Student: The target is a gamma-glutamylcyclotransferase family protein from a Planctomycetaceae bacterium: MFPHDTPDPARTLIFAYGTLMRGECRHQYLDNQQFLGEALTLPKYRLVNCGTYPGLLDAPESGQSVYGEVWAVSAACKRVLDEVEGVDDKLYEARTVQLGSQFAASPVIAYFYLPDASALPVIDPDWRKFSST

The starting binder is a nanobody: QVQLQESGGGLVQPGGSLRLSCAASGSLLDLRAVGWYRQPPGKQREWVATITSVGITNYADSVKGRFAISRDNAKNTVYLQMNDLKPEDTAVYYCNAPSRFGHSWGQGTQVTVSS

Computed backbone of the complex, before any changes:
């Protein structure tokens, strides 16, 4: 079997757009994982301020391109990320995000905010601008 | 590390109400979210409701409109107000929070809805 004929089931591509990015407060959860590059989403999303961390939302009609990083993570890391992002608590949902450039054809997972965000402030689609101020 | 302890369960008739408490041993403000879960007899544990650090709530469809989750940061406590209780709400109820090591489940508090 050629290694490139099937995806490696032990590795998942994660789009980090908030506290998991390099230089951000929860980046340690990506320790020993592989950084693949910076990316922008297609202009179909929106960031909101959820307190001390951002939330990613669908915004298909009036969205923006959200800045982030793509990381290849092991199955063990993916399980930790699901736990700390509260997937079982319905805080975030792990699902595919549409990225541009070198990742446009890749199945990349992001953590989408699940609670009702209608009262939360919309913020710049680059979390680094908010977290650096 | 913040630990969470459930209380307030009991026996109630159908249509009745109970309020569960989830007391934190440390600052509740250190948690991004706190959730309530339940394990009905002979079934797997299921998610019930979540409240975020800024007070945004989310509910399972089976309890929406009947249950209300709230938090009191000064008392380091999260509450689950359960109204219009039904026999299918009978379960051991747990509170927990996201953690890198998964959920750490305590003993829970028993709620029994029976005539």
């Amino acid at each position: 079997m050629f290694p490139h004929d099937t995806p490696d089931p032990a590795r998942t591509l994660i789009f980090a757009y908030g506290t998991l990015m390099r230089g951000e407060c929860r980046h340690q959860y990506l320790d020993n994982q592989q950084f693949l590059g910076e990316a922008l989403t297609l202009p179909k999303y929106r960031l909101v301020n959820c307190g001390t961390y951002p939330g990613l939302l669908d915004a298909p009609e009036s969205g923006q391109s959200v800045y982030g990083e793509v990381w290849a993570v092991s199955a063990a890391c993916k399980r930790v990320l699901d736990e700390v992002e509260g997937v079982d608590d319905k805080l975030y949902e792990a699902r595919t995000v549409q990225l541009g450039s070198q990742f446009a054809a890749s199945p990349v997972i992001a953590y989408f905010y699940l609670p009702d965000a209608s009262a939360l402030p919309v913020i710049d689609p680059d979390w680094r601008k908010f977290s650096s101020t | 590390q913040v630990q969470l302890q459930e209380s307030g369960g009991g026996l109630v008739q159908p249509g009745g109400s109970l309020r569960l408490s989830c007391a934190a041993s440390g600052s509740l403000l250190d948690l991004r979210a706190v959730g309530w879960y339940r394990q009905p007899p002979g079934k797997q544990r299921e998610w019930v409701a979540t409240i975020t650090s800024v007070g945004i709530t989310n509910y399972a469809d089976s309890v929406k409109g009947r249950f209300a989750i709230s938090r009191d940061n000064a008392k380091n406590t999260v509450y689950l107000q359960m109204n219009d209780l039904k026999p299918e709400d009978t379960a051991v109820y747990y509170c927990n929070a996201p953690s890198r090591f998964g959920h750490s489940w305590g003993q829970g508090t028993q709620v029994t809805v029976s005539s």

How does it sit?

Tutor: Structures and binding effects here are all computed predictions, not experimental findings. Numbering runs sequentially along each chain. The binder's Tyr37, Trp47, Thr50 and His103 hydrogen-bond to target Asp89. In CDR1, Arg32 lies against target Arg26 and Tyr53. CDR2 reaches target Cys50, Pro115 and Leu120, while CDR3 meets target Tyr29 and Gly86.

Student: What does N58S in CDR2 do?

Tutor: It is predicted to be helpful, and becomes the running best. Asn58 grazes target Lys90 and Leu114, whereas Ser58 grazes target Pro115. Binder Trp47 loses a hydrogen bond, so the contacts don't explain the gain.

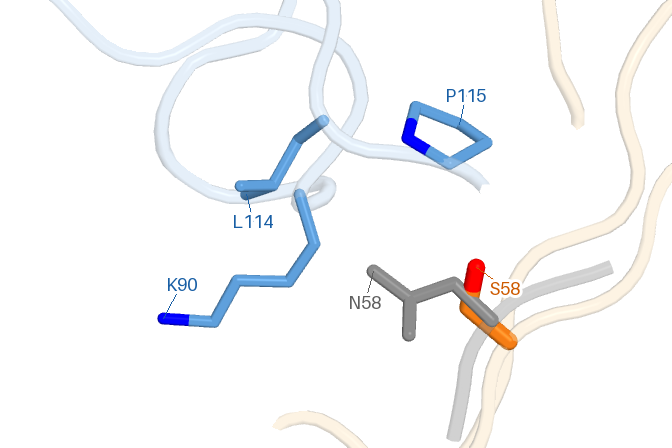
N58S near target Lys90, Leu114 and Pro115, with the old side chain gray, the new orange and the target blue. Dashes in these pictures mark polar contacts in a single prediction; some don't hold up in repeat predictions, and the text doesn't count them.

Student: And A33S, T52I and V54Y together?

Tutor: The modelled interface deteriorates sharply. The original residues touch target Leu91, Pro115 and Cys50 respectively, but the mutant cannot be placed reliably. Extra CDR2 bulk may clash, though no single edit can be blamed.

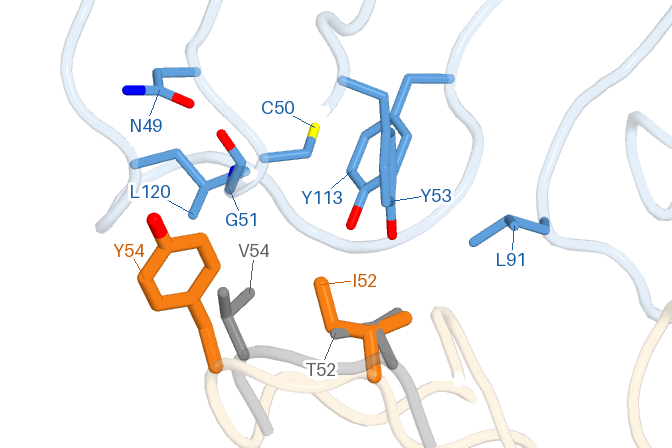
T52I and V54Y near target Cys50, Tyr53 and Leu91.

Student: What about T50K, A97G and P98V?

Tutor: They are predicted to destabilize the complex greatly, leaving its arrangement uncertain. Binder Thr50 normally bonds to target Asp89's backbone, Ala97 skims that aspartate, and Pro98 covers target Val84, Gly86 and Asp89. Disturbing all three may unsettle this patch.

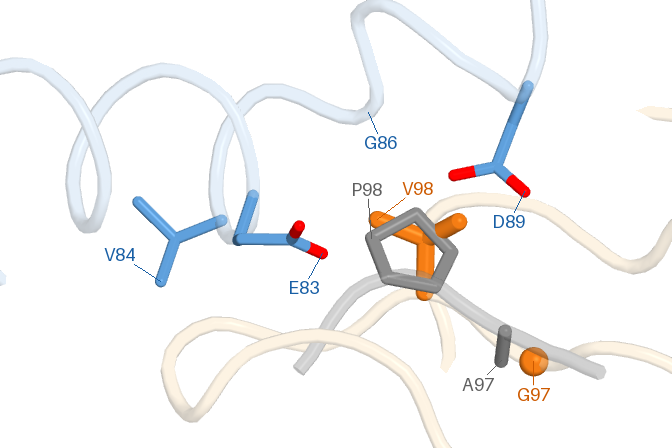
A97G and P98V, overlaid on the earlier pose, near target Val84, Gly86 and Asp89.

Student: How does R32L fare?

Tutor: It is predicted to be harmful. Leucine keeps the packing and the backbone bond to target Tyr53, and removes a positive charge near target Arg26. But arginine's hydrogen bond to target Thr19 and salt bridge to target Glu85 disappear, which probably costs more here.

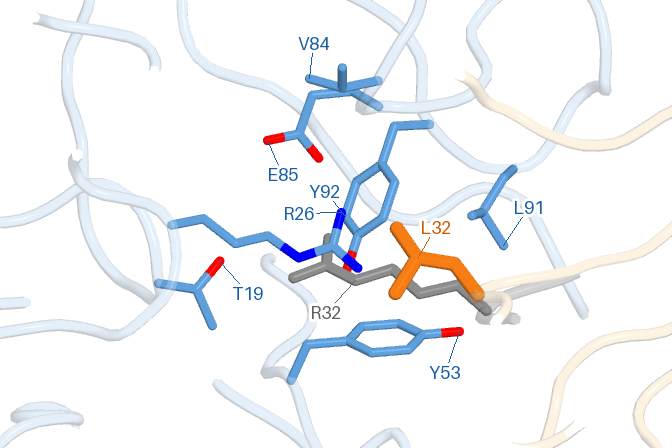
R32L near target Thr19, Arg26, Tyr53 and Glu85.

Student: And R32L with P98L?

Tutor: The modelled interface improves, making this the running best. Leu32 holds target Tyr53, and Leu98 narrows proline's contacts to target Val84, a nonpolar match. Binder Tyr37 gains hydrogen bonds to the backbone of target Asp88 and Asp89, and Trp47 to that of Asp89. P98L makes the difference from R32L alone, perhaps by letting the framework settle closer.

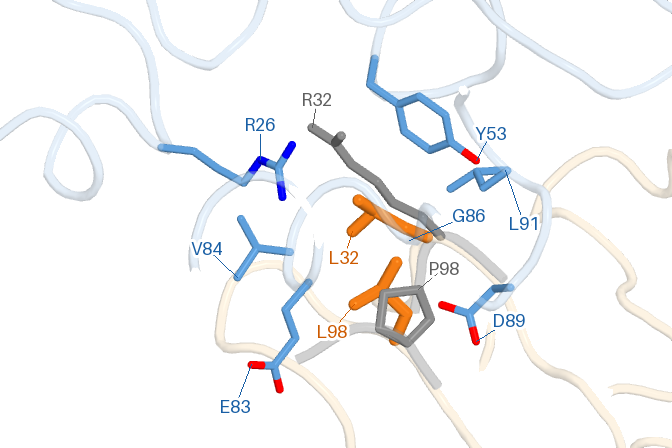
R32L and P98L near target Tyr53, Val84 and Asp89.

Student: What follows from S53R and L98F?

Tutor: They are predicted to be very harmful, and no dependable placement emerges. Binder Ser53 only brushes target Cys50, Gly51 and Tyr53, while Leu98 rests against target Val84. Either larger replacement might lack room.

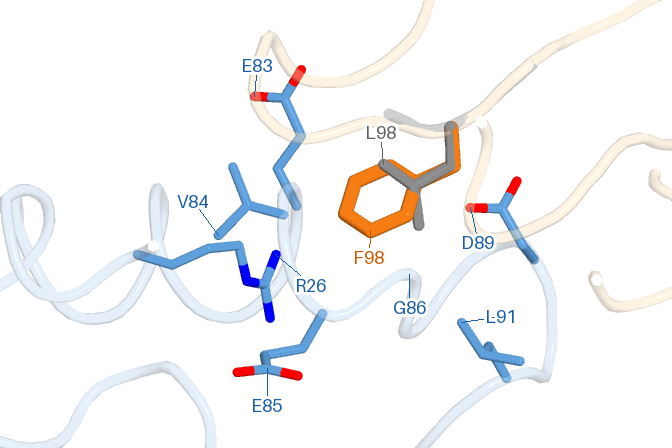
L98F, overlaid on the earlier pose, near target Glu83, Val84 and Gly86.

Student: How about A33L with R100L?

Tutor: The pair is predicted to destabilize the complex. Leu33 adds target Asp89 to alanine's contact with target Leu91, while binder Thr50 loses its bond to Asp89's backbone. Leu100 retains contact with target Arg26 and a backbone bond to target Tyr29, but leaves target Cys25. Either loss could matter.

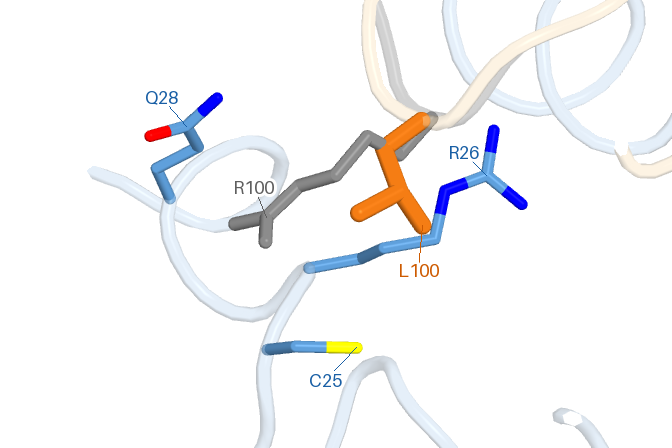
R100L near target Cys25, Arg26 and Gln28.

Student: And L32V, S53T and H103Y?

Tutor: The modelled interface deteriorates severely, with no trustworthy arrangement. Binder Leu32 and Ser53 normally adjoin target Tyr53, and His103 touches target Glu83 and hydrogen-bonds to target Asp89. Tyrosine may not reproduce that bond, but the edits cannot be separated.

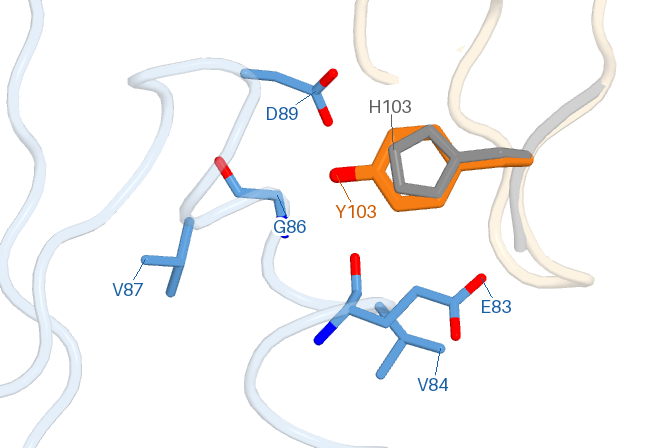
H103Y, overlaid on the earlier pose, near target Glu83 and Asp89.

Student: What does T52V do?

Tutor: It is predicted to be harmless, with no clear gain, so the running best stays. Swapping hydroxyl for methyl turns a light touch on target Leu91 into packing. Binder Val54 gains target Leu120, but Ala33 loses target Leu91 and Trp47 loses a hydrogen bond, so the effects may cancel.

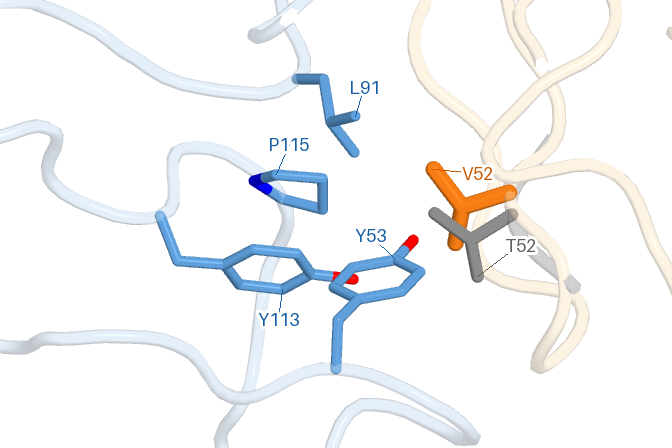
T52V near target Tyr53, Leu91, Tyr113 and Pro115.

Student: And A33L alone?

Tutor: That is predicted to be harmful. Leucine again reaches target Asp89 as well as Leu91. More contact is evidently not enough, and the contacts offer no clear cause.

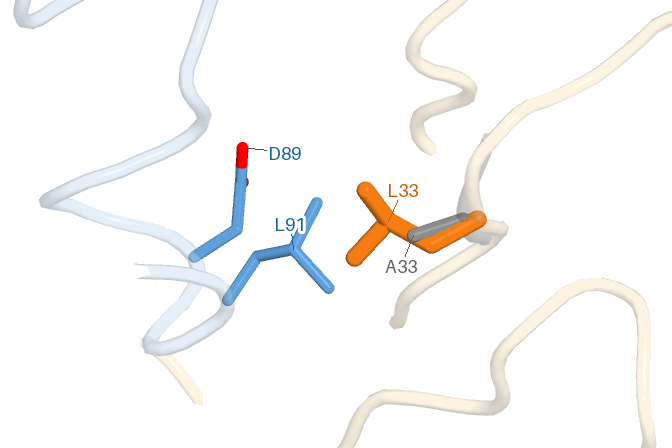
A33L near target Asp89 and Leu91.

Student: What about A33L, T52V and R100L combined?

Tutor: Together they are predicted to stabilize the complex, and all enter the running best. Leu33 spans target Asp89 and Leu91. Leu100 keeps arginine's contacts with target Cys25, Arg26 and Tyr29, without a like charge beside Arg26. Val52 itself makes only glancing contacts, but binder Val54 gains target Leu120. T52V alone distinguishes this from the earlier pair, so it may help the leucines fit.

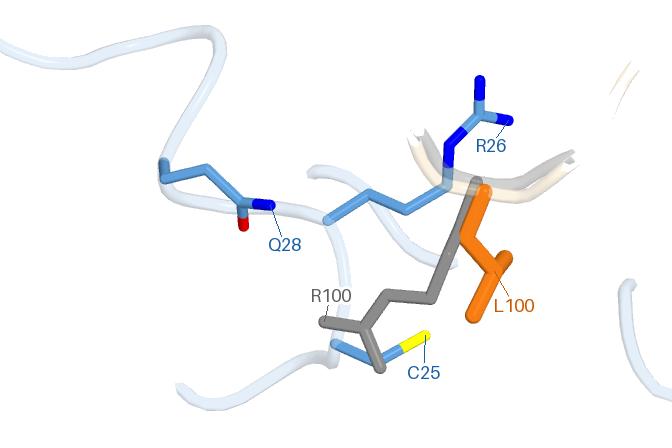
R100L beside target Cys25, Arg26 and Gln28.

Student: How do L32A, V54N and S99Y fare?

Tutor: The modelled interface deteriorates greatly. Ala32 lets go of target Tyr53, and Tyr99 finds no lasting partner where serine grazed target Arg26. Asn54 trades packing against target Cys50 and Leu120 for a hydrogen bond to target Tyr113. Lost nonpolar contact is a plausible cause.

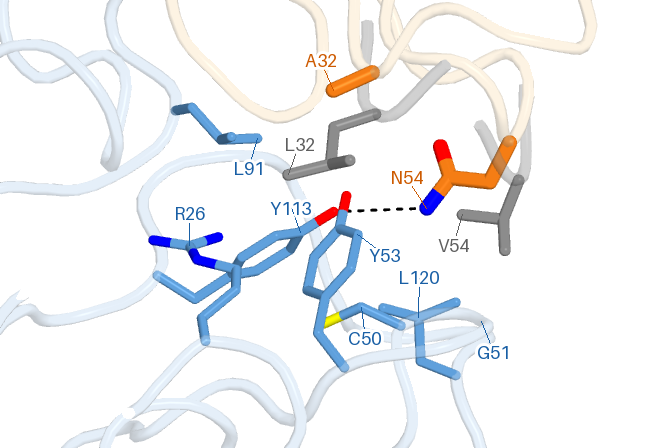
L32A and V54N near target Cys50, Tyr53, Tyr113 and Leu120.

Student: And I56L, N96Y and L100A?

Tutor: A strongly harmful effect is predicted. Leu56 still meets target Pro115 and Leu120, but Ala100 gives up packing against target Cys25 and Arg26. Tyr96 presses on target Asp89, which asparagine only skimmed, and binder Tyr37 loses its bond to that residue's backbone, possibly through crowding.

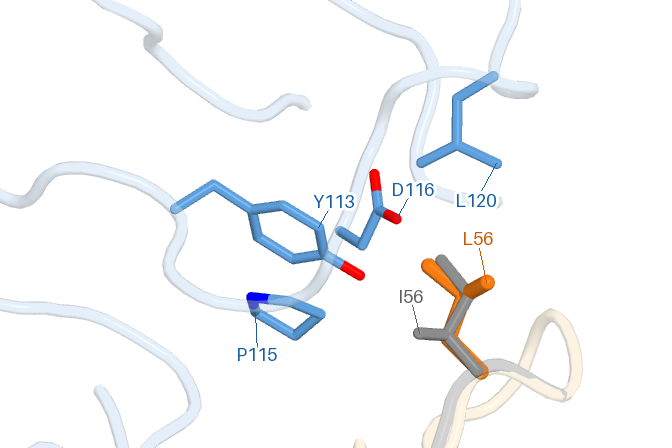
I56L near target Pro115 and Leu120.

Student: What does T50H change?

Tutor: It is predicted to be harmless but no better, and is not carried forward. Histidine preserves the bond to target Asp89's backbone, which may be what counts, and adds contact with target Lys90.

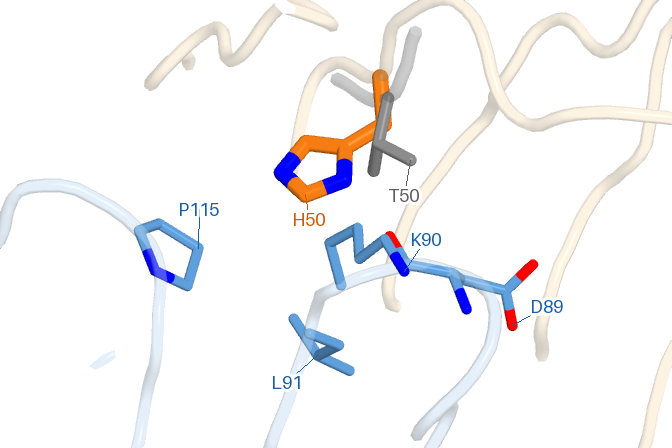
T50H near target Asp89 and Lys90.

Student: How about L33A with V54L?

Tutor: These are predicted to destabilize the complex. Ala33 loses steady contact with target Asp89 and Leu91. Leu54 keeps target Cys50 but exchanges target Leu120 for Gly51. Both give up a leucine partner, which may explain the decline.

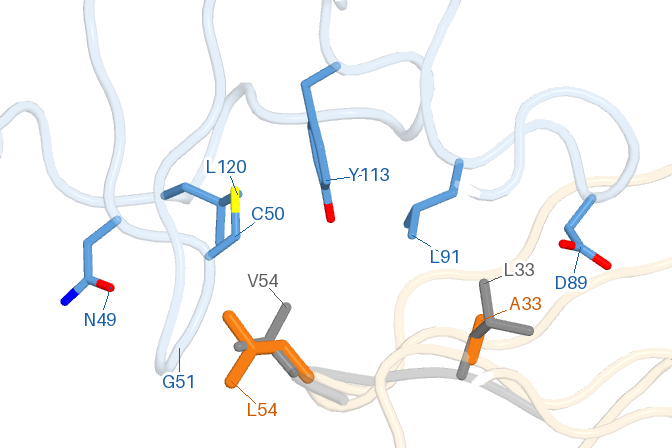
L33A and V54L near target Cys50, Gly51, Leu91 and Leu120.

Student: And I56L with N96H?

Tutor: The modelled interface deteriorates sharply. Leu56 keeps isoleucine's partners. His96 hydrogen-bonds to target Asp89, while binder His103 loses Asp89 and bonds to target Glu83's backbone instead. A ring at 96 may disrupt this network, though I56L accompanies both edits there and could share the blame.

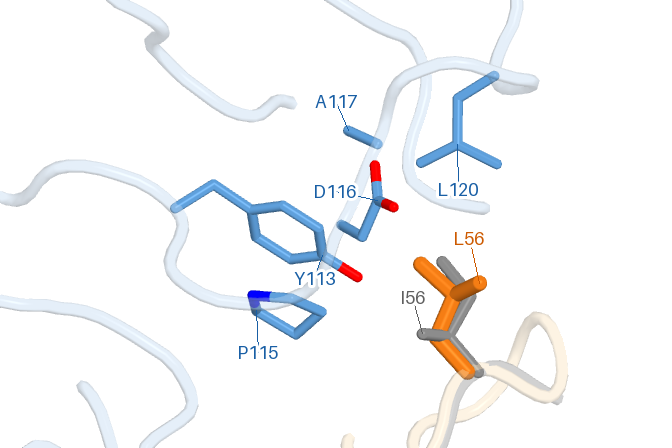
I56L beside target Pro115, Asp116 and Leu120.

Student: Which design is best overall, and what does this target want?

Tutor: The one carrying R32L, A33L, T52V, N58S, P98L and R100L, whose confidently modelled interface is far better than the start's: QVQLQESGGGLVQPGGSLRLSCAASGSLLDLLLVGWYRQPPGKQREWVATIVSVGITSYADSVKGRFAISRDNAKNTVYLQMNDLKPEDTAVYYCNALSLFGHSWGQGTQVTVSS

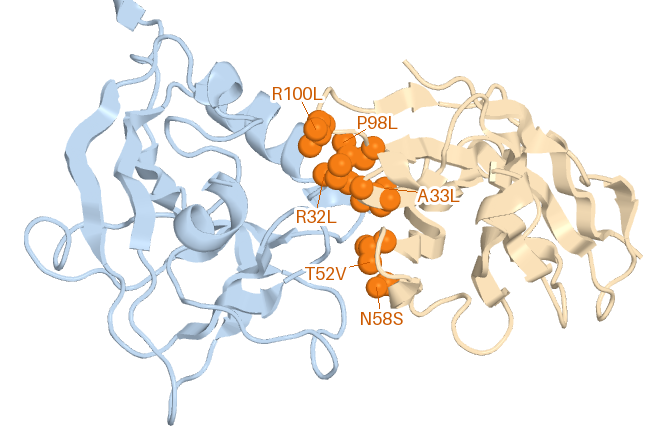
The final complex, with the target pale blue, the binder pale orange and changed side chains as orange spheres.

The predictions favor a polar core around target Asp89, hydrogen-bonded by binder Tyr37, His103 and threonine or histidine at 50, with Trp47 alongside. Around it they favor medium-sized nonpolar side chains: binder Leu32 against target Tyr53, Leu33 against Leu91, Val54 and Ile56 against the Cys50, Pro115 and Leu120 surface, Leu98 against Val84, and Leu100 against Cys25 and Arg26.

Context matters: Leu32 is favored together with Leu98, and Leu33 together with Val52 and Leu100. The predictions argue against bulkier residues at binder positions 53, 54 and 96, a ring at 98, and alanine at 32 or 100, although each of these appears only alongside other edits.